Q: What is the target, and where does the binder sit?

A: It is a bacterial DUF3127 domain-containing protein, possibly a single domain of it. The site combines strands bearing aromatic and charged side chains with nearby loops and the end of the chain. All structures and binding effects here come from evaluating computer-modelled interfaces, and none is measured.

Q: The target sequence is: MDISGKIIQFLQVQSGQGKNGTWKKQEFILETGDNYPKKVCIAVWGDKIDMGSFKTGDLVDVSFDVESREYNGRWYTDVKAWKMAPKGGGGNSSAPVPGNNSNFNTMPGTFEASSGGDDDLPF

The starting design, a helical minibinder of 66 residues, is: SNPPFKASDREIENAVNIFFHLERDVRERGDRQALRDMRDIIDWLRRGGADPGMVRDFERLYREVQ

Folding the sequences together gives this model.
């Protein structure tokens, strides 16, 4: 699934230890829509997306998966990004970050992240 | 007391994702039920043979919001 918008906030990075090394999670808030902007909290796991290359105010295209999990009668929904790119700037897309080895980080997270133990995360 | 079992990697992933939602509910709203649910998930992860390092990290997060 794909969504476009403006990054308006980065949330605190969380990290720790797991069976496959250090895990990391960072969420950010994407504002999308024209007349009635909506906010989406999107999670990024691991290092597959270089979050350091983005800043508040950036216009981005985000590829994501949505999954919900039930616990004790409550449903919890995760919006997980597996790819992120600057929106629409032809000159920006020629930068070394997006034009390099796009398949080495673009595809592995999408399918491995959909399975529990095969996740890139160390847990 | 109960027989050993091993949580699947998928079950562990689900528990981890839920745990972070619960932590936020505690931090932002003081949700006492979410705090109890965090404890229950840690106990389940330990019984299910989850990585001891992960269990220790989740114990730490639990103590920080308790």
């Amino acid at each position: 699934m794909d969504i476009s918008g403006k990054i308006i906030q980065f949330l605190q990075v969380q990290s720790g230890q797991g069976k496959n090394g250090t895990w990391k999670k960072q969420e950010f808030i994407l504002e999308t829509g024209d007349n009635y902007p909506k906010k989406v909290c999107i999670a990024v796991w691991g290092d597959k997306i270089d979050m350091g290359s983005f800043k508040t105010g950036d216009l981005v295209d985000v590829s994501f998966d949505v999954e919900s999990r039930e616990y004790n009668g409550r449903w919890y929904t995760d919006v997980k990004a597996w790819k992120m790119a600057p929106k629409g700037g032809g000159g920006n897309s020629s930068a070394p970050v997006p034009g390099n080895n796009s398949n080495f980080n673009t595809m592995p997270g999408t399918f491995e992240a959909s399975s529990g133990g095969d996740d890139d995360l160390p847990f | 007391s109960n027989p050993p079992f091993k949580a699947s990697d998928r079950e562990i992933e689900n528990a981890v994702n839920i745990f972070f939602h619960l932590e936020r509910d505690v931090r932002e709203r003081g949700d006492r039920q979410a705090l109890r649910d965090m404890r229950d998930i840690i106990d389940w992860l330990r019984r299910g043979g989850a990585d001891p390092g992960m269990v220790r990290d989740f114990e730490r997060l639990y103590r920080e919001v308790q």

What consequence does Asn14Ala have for binding?

A: Binding is predicted to weaken. In the binder's first helix, Asn14 hydrogen-bonds to target Arg69 and rests against it. Alanine cannot make that bond, and it lies against target Trp23 and Lys25 in a different pose, suggesting that the asparagine helps position the helix. The starting design remains the current lead.

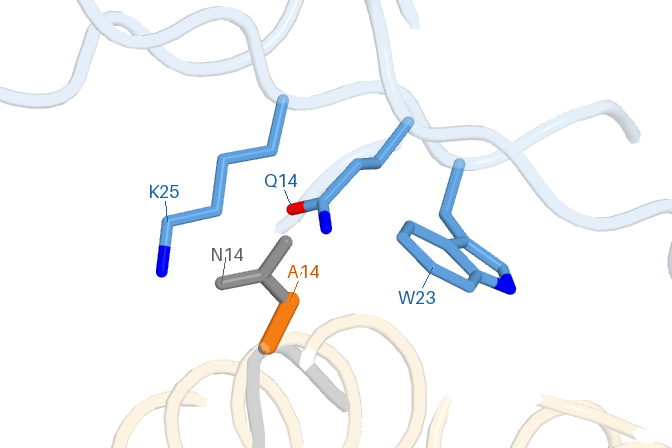
Asn14Ala near target Gln14, Trp23 and Lys25, with the old binder overlaid on the new pose, the old side chain gray, the new one orange and target residues blue. In every panel, a dashed line is a polar contact in that particular model; the discussion ignores those that don't recur across predictions.

Q: What happens to affinity when Arg10Asn is introduced?

A: Predicted affinity falls sharply. Arg10, in the first helix, forms a salt bridge with target Glu67, though it also lies near the like-charged target Arg69. The shorter, neutral asparagine finds no lasting partner. The pose shifts, bringing some new packing but costing contacts that include hydrogen bonds to target Lys80 and Gln14.

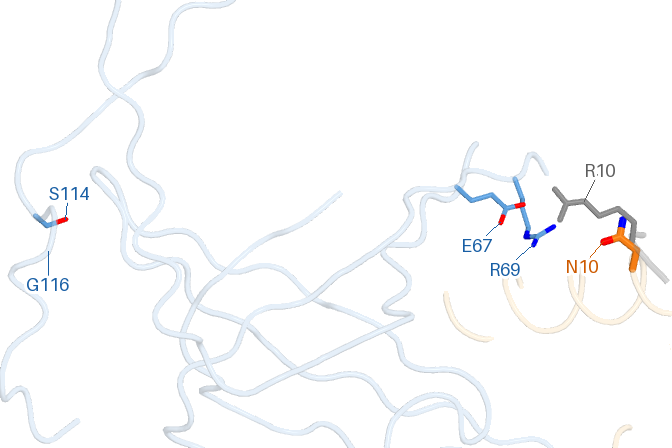
Arg10Asn with target Glu67, Arg69, Ser114 and Gly116.

Q: How should Asp57Ser rank against the current lead?

A: Above it in predicted binding, so it is carried forward. In the third helix, serine keeps the aspartate's hydrogen bond to the backbone of target Gln17 and its packing against Gly16, while giving up packing against Gln17. Binder Arg10 also no longer sits close to target Arg69. A small, neutral hydroxyl may suit this stretch of backbone better than a carboxylate.

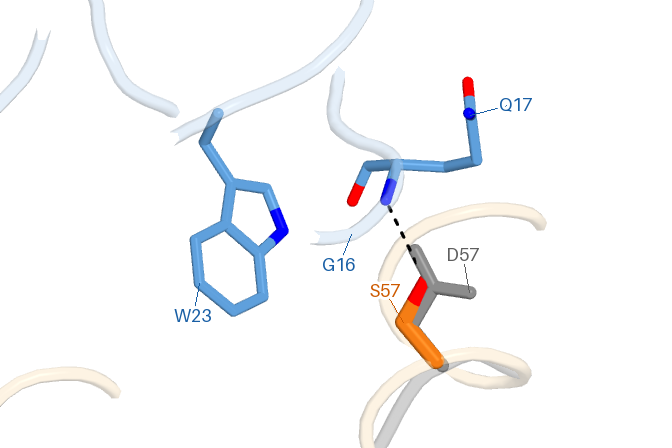
Asp57Ser with target Gly16, Gln17 and Trp23.

Q: Does Gly53Glu strengthen the binder's hold?

A: No, modelled binding gets much weaker. Gly53, in the third helix, only grazes target Gln17, and glutamate makes no stable contact. There may be little tolerance for bulk or charge here, but the contacts do not explain so large a loss.

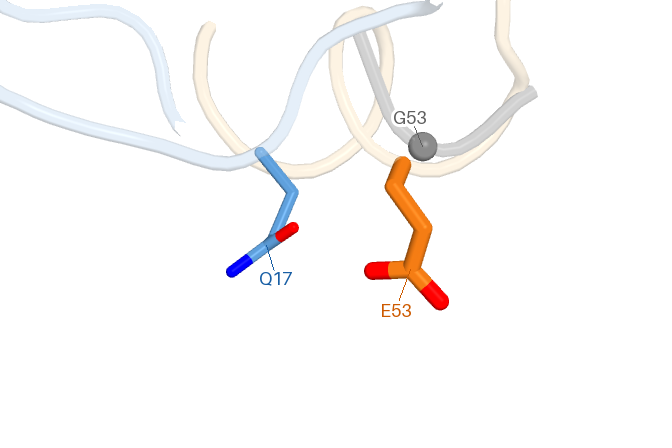
Gly53Glu with target Gln17.

Q: What does Arg60Asp do to binding?

A: Binding is expected to become weaker. Arg60 reaches from the third helix to hydrogen-bond with the backbone of target Ser15. Aspartate, shorter and unable to donate that bond, loses contact, which probably accounts for the decline. Binder Arg10 is also back near target Arg69.

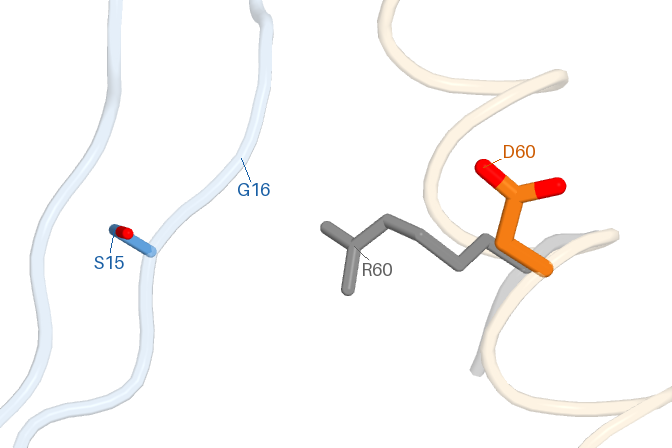
Arg60Asp with target Ser15 and Gly16.

Q: What happens to affinity with Phe58Ile?

A: Computed affinity falls. Phe58, in the third helix, lies against target Trp23, whereas isoleucine has no steady contact, and binder Arg10 again approaches target Arg69. The broad aromatic ring seems to reach the tryptophan where a shorter, branched side chain cannot.

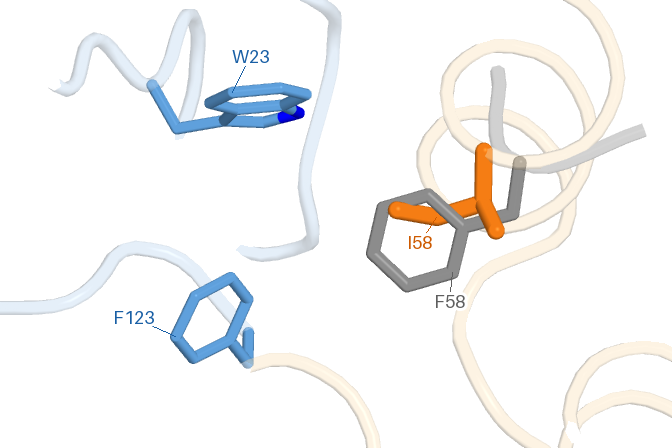
Phe58Ile with target Trp23 and Phe123.

Q: Where does Asp9Pro rank?

A: About level with the current lead in predicted binding, and it is not adopted. Asp9 forms a salt bridge with target Lys19 in the starting design but only brushes it in the current lead. Proline makes no lasting contact, so little appears to be lost, and its location early in the first helix may make its rigid ring tolerable.

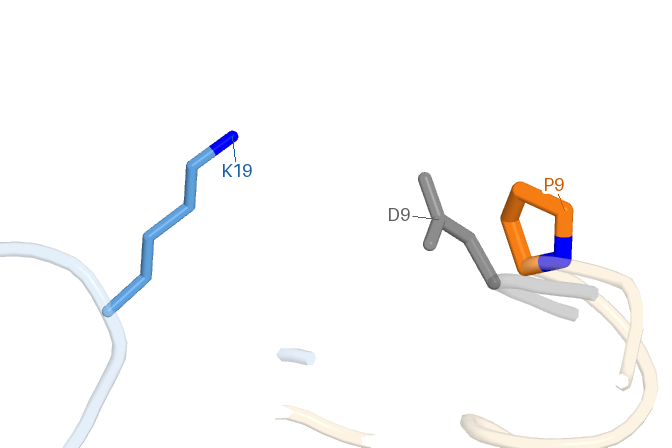
Asp9Pro with target Lys19.

Q: Does Asp37Leu tighten the hold on the target?

A: No, predicted binding gets far weaker. Asp37, in the second helix, rests against target Tyr71 and hydrogen-bonds to Asn72. Leucine touches both but cannot form the bond. Contacts also rearrange elsewhere: binder Leu22 gains target Tyr71 and Tyr76, while binder Phe20 loses target Trp45. The missing bond and the rearrangement may both contribute.

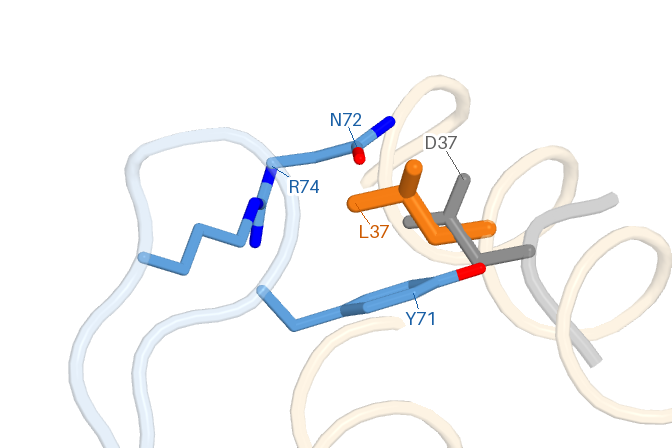
Asp37Leu with target Tyr71, Asn72 and Arg74.

Q: What consequence does Met54Ser have?

A: Modelled binding becomes much weaker. Met54, in the third helix, packs against target Phe123. Serine trades that for a hydrogen bond to the backbone of target Gln17, and binder Asp51 loses touch with target Gly18. The new bond apparently cannot replace a long, flexible, nonpolar side chain fitted against a ring.

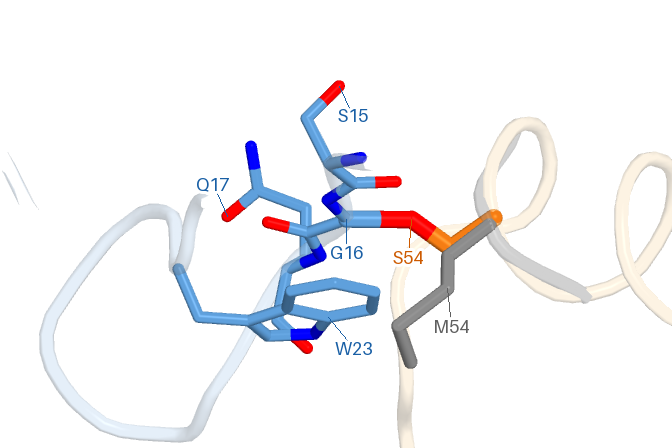
Met54Ser near target Ser15, Gly16, Gln17 and Trp23, with the old binder overlaid on the new pose.

Q: How does affinity respond to Asp37Ile?

A: It is predicted to fall steeply. The variant cannot be placed reliably on the target, so what replaces the aspartate's contacts with target Tyr71 and Asn72 is unknown. Isoleucine lacks a hydrogen-bonding side chain and branches close to the helix backbone, either of which might matter.

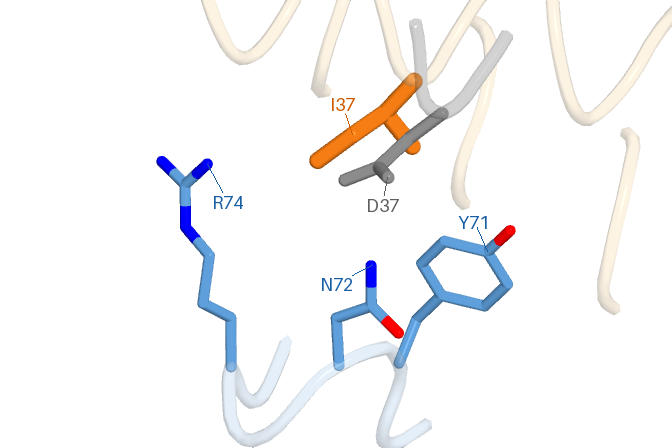
Asp37Ile with target Tyr71, Asn72 and Arg74.

Q: How should Glu13Tyr be ranked?

A: Above the current lead in predicted binding, so it is kept alongside Asp57Ser. Going into this trial, Glu13 in the first helix forms a salt bridge with target Arg69. Tyrosine instead nestles among target Trp45, Leu121, Pro122 and Phe123. Covering this nonpolar cluster with a ring seems worth more than the charge pair.

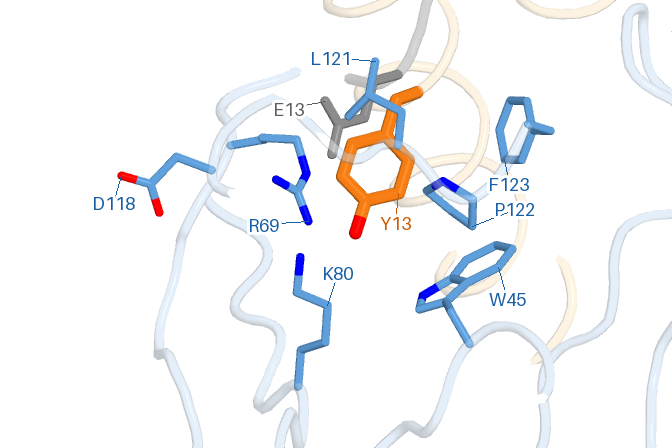
Glu13Tyr with target Trp45, Arg69, Leu121, Pro122 and Phe123.

Q: Does Tyr13Pro strengthen binding?

A: No, binding is expected to be far weaker. No trustworthy pose emerges, so the new contacts are unknown. Proline removes the aromatic ring that meets target Trp45, Leu121, Pro122 and Phe123, and, lacking a backbone amide hydrogen, may also disrupt the first helix.

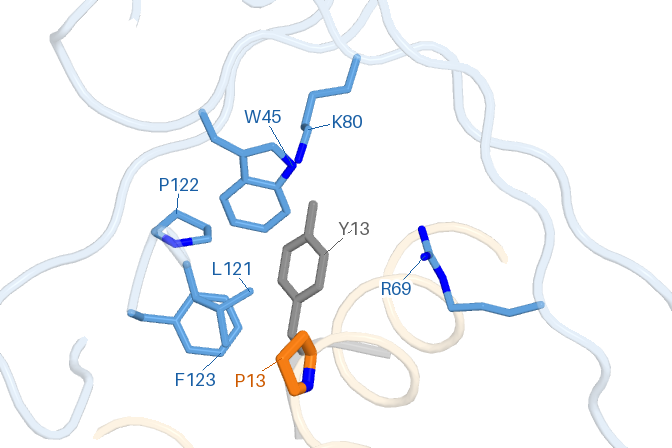
Tyr13Pro overlaid on the earlier design's pose, with target Trp45, Leu121, Pro122 and Phe123.

Q: What consequence does Arg10Asn have in the current lead?

A: Predicted binding becomes weaker, though the drop is less marked than before. Here Arg10 only skims target Glu67, Asp118 and Leu121, and asparagine just brushes Met107. The cost may be indirect: binder Tyr13 gains a hydrogen bond to target Lys80 but loses its packing with Trp45, Pro122 and Phe123.

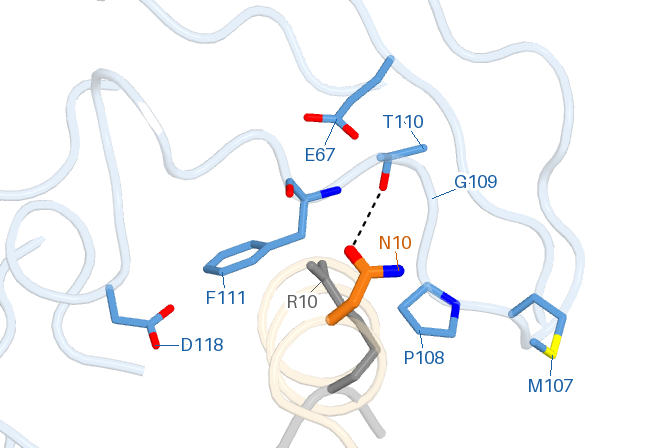
Arg10Asn with target Glu67, Met107 and Asp118.

Q: What happens to affinity when Tyr13Leu is introduced?

A: Computed affinity falls. Of the target cluster around the tyrosine, leucine keeps only Leu121, losing Trp45, Pro122 and Phe123. Being nonpolar is apparently not enough at this position, and the ring's reach and flat face probably matter.

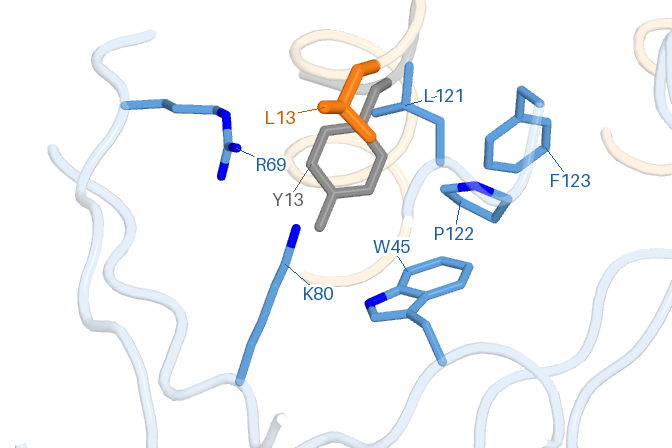
Tyr13Leu with target Trp45, Leu121, Pro122 and Phe123.

Q: Where does Asn17Val stand against the current lead?

A: Above it in modelled binding, and the substitution joins Glu13Tyr and Asp57Ser. Both asparagine and valine sit against target Arg69 and Asp78 from the first helix. What changes is nearby: binder Tyr13 gains a hydrogen bond to target Asp78, while binder His21 loses its bond and packing there. A compact nonpolar side chain may favor this exchange of partners.

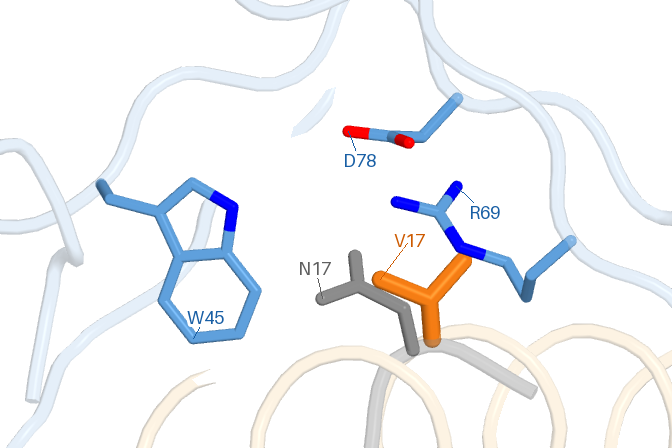
Asn17Val with target Trp45, Arg69 and Asp78.

Q: Does Asp37Tyr strengthen the binder's grip?

A: No, predicted binding stays roughly where it was, and Asp37 is retained. Tyrosine lies against target Tyr71 and Asn72 without the aspartate's hydrogen bond to Asn72, so that bond seems replaceable. An aromatic ring may compensate in a way leucine and isoleucine do not, although those trials involve an earlier lead.

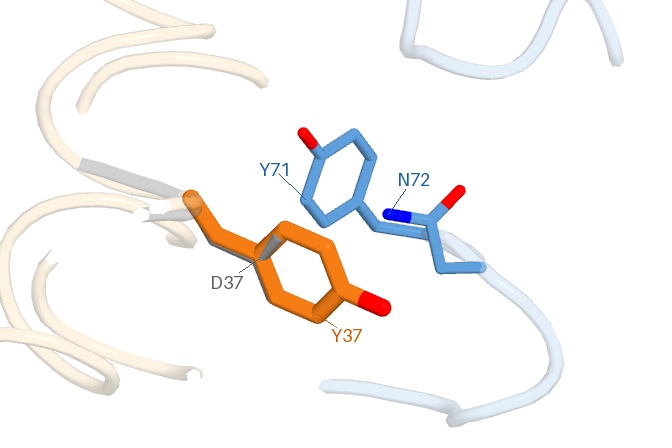
Asp37Tyr near target Tyr71 and Asn72, with the old binder overlaid on the new pose.

Q: What effect does Met54Leu have on binding?

A: Binding is predicted to become much weaker. Met54 now touches target Gly18 and Phe123. Leucine keeps Phe123, loses Gly18, and adds packing with Trp23 and a backbone-to-backbone hydrogen bond with Gln17. Further along the third helix, however, binder Ser57 leaves target Gly16 and binder Arg60 loses its bond to target Ser15. Unbranched methionine may seat this helix better.

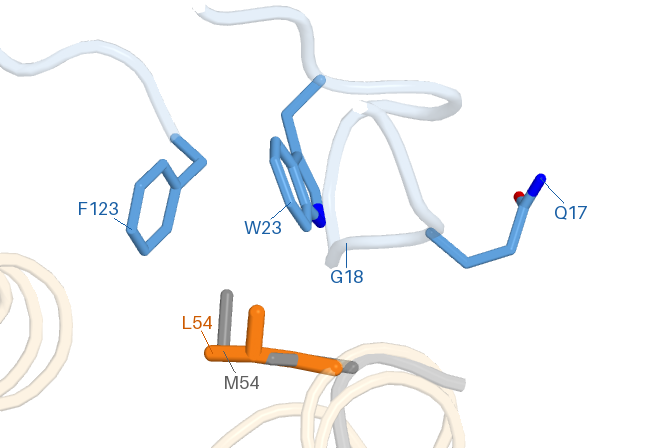
Met54Leu with target Gln17, Gly18, Trp23 and Phe123.

Q: What happens to affinity with Asn14Gln?

A: Modelled affinity drops sharply. Glutamine keeps the hydrogen bond and packing with target Arg69 and adds a bond to Glu67. Yet binder Arg10 loses its salt bridge to target Asp118, and binder Val17 and Ser57 lose packing with target Arg69 and Gly16, respectively. Together with the alanine trial, this suggests the position needs an amide at asparagine's length.

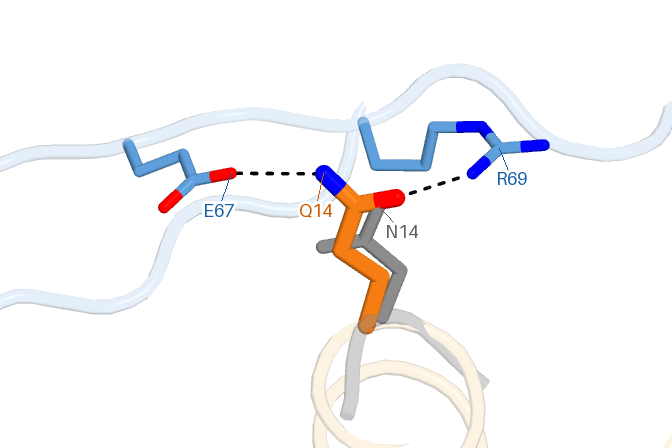
Asn14Gln with target Glu67 and Arg69.

Q: How should Asp51Leu be ranked?

A: Far below the current lead in predicted binding. From the loop before the third helix, both side chains rest against target Gly18 and Lys19. Elsewhere, binder Arg10 parts from target Asp118, and binder Ser57 from target Gly16. A negative charge may suit the neighboring lysine, but the local contacts alone do not explain the loss.

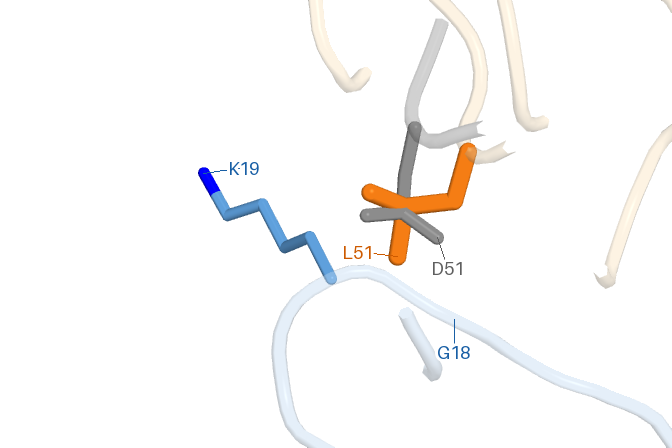
Asp51Leu with target Gly18 and Lys19.

Q: Which design comes out best overall?

A: Glu13Tyr/Asn17Val/Asp57Ser, which ranks far above the start in predicted binding and has a confidently modelled interface. Its sequence is: SNPPFKASDREIYNAVVIFFHLERDVRERGDRQALRDMRDIIDWLRRGGADPGMVRSFERLYREVQ

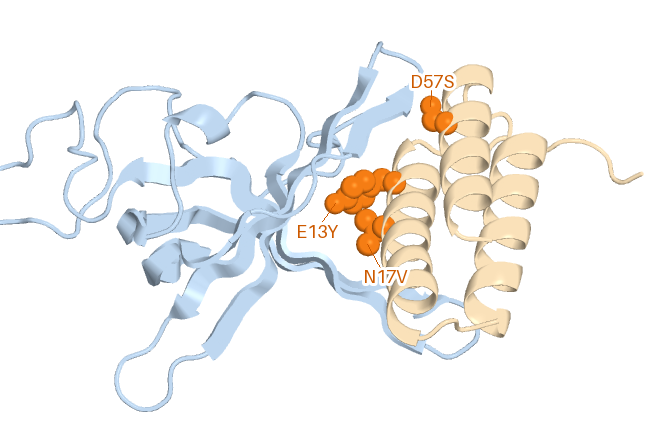
The whole final complex, with the target pale blue, the binder pale orange and the Glu13Tyr/Asn17Val/Asp57Ser side chains as orange spheres.

Q: What does this target want from a binder?

A: Along the binder's first helix, the predictions favor tyrosine at 13 for the target's Trp45, Leu121, Pro122 and Phe123 cluster, compact valine at 17, asparagine at 14 for target Arg69, and arginine at 10 near target Glu67 and Asp118. Binder Ile18 and Phe20 cover further aromatic surface, though no trial tests them. At 37, aspartate and tyrosine fare about equally beside target Tyr71 and Asn72.

In and just before the third helix, they favor aspartate at 51, glycine at 53, flexible methionine at 54, small polar serine at 57, an aromatic ring at 58 for target Trp23, and arginine at 60 to reach the target backbone.

They disfavor proline or leucine at 13, shortening or lengthening Asn14, branched aliphatic residues at 37, leucine at 51, serine or leucine at 54, and acids at 53 or 60. An added local contact can accompany weaker predicted binding, so each substitution is best judged across the whole interface.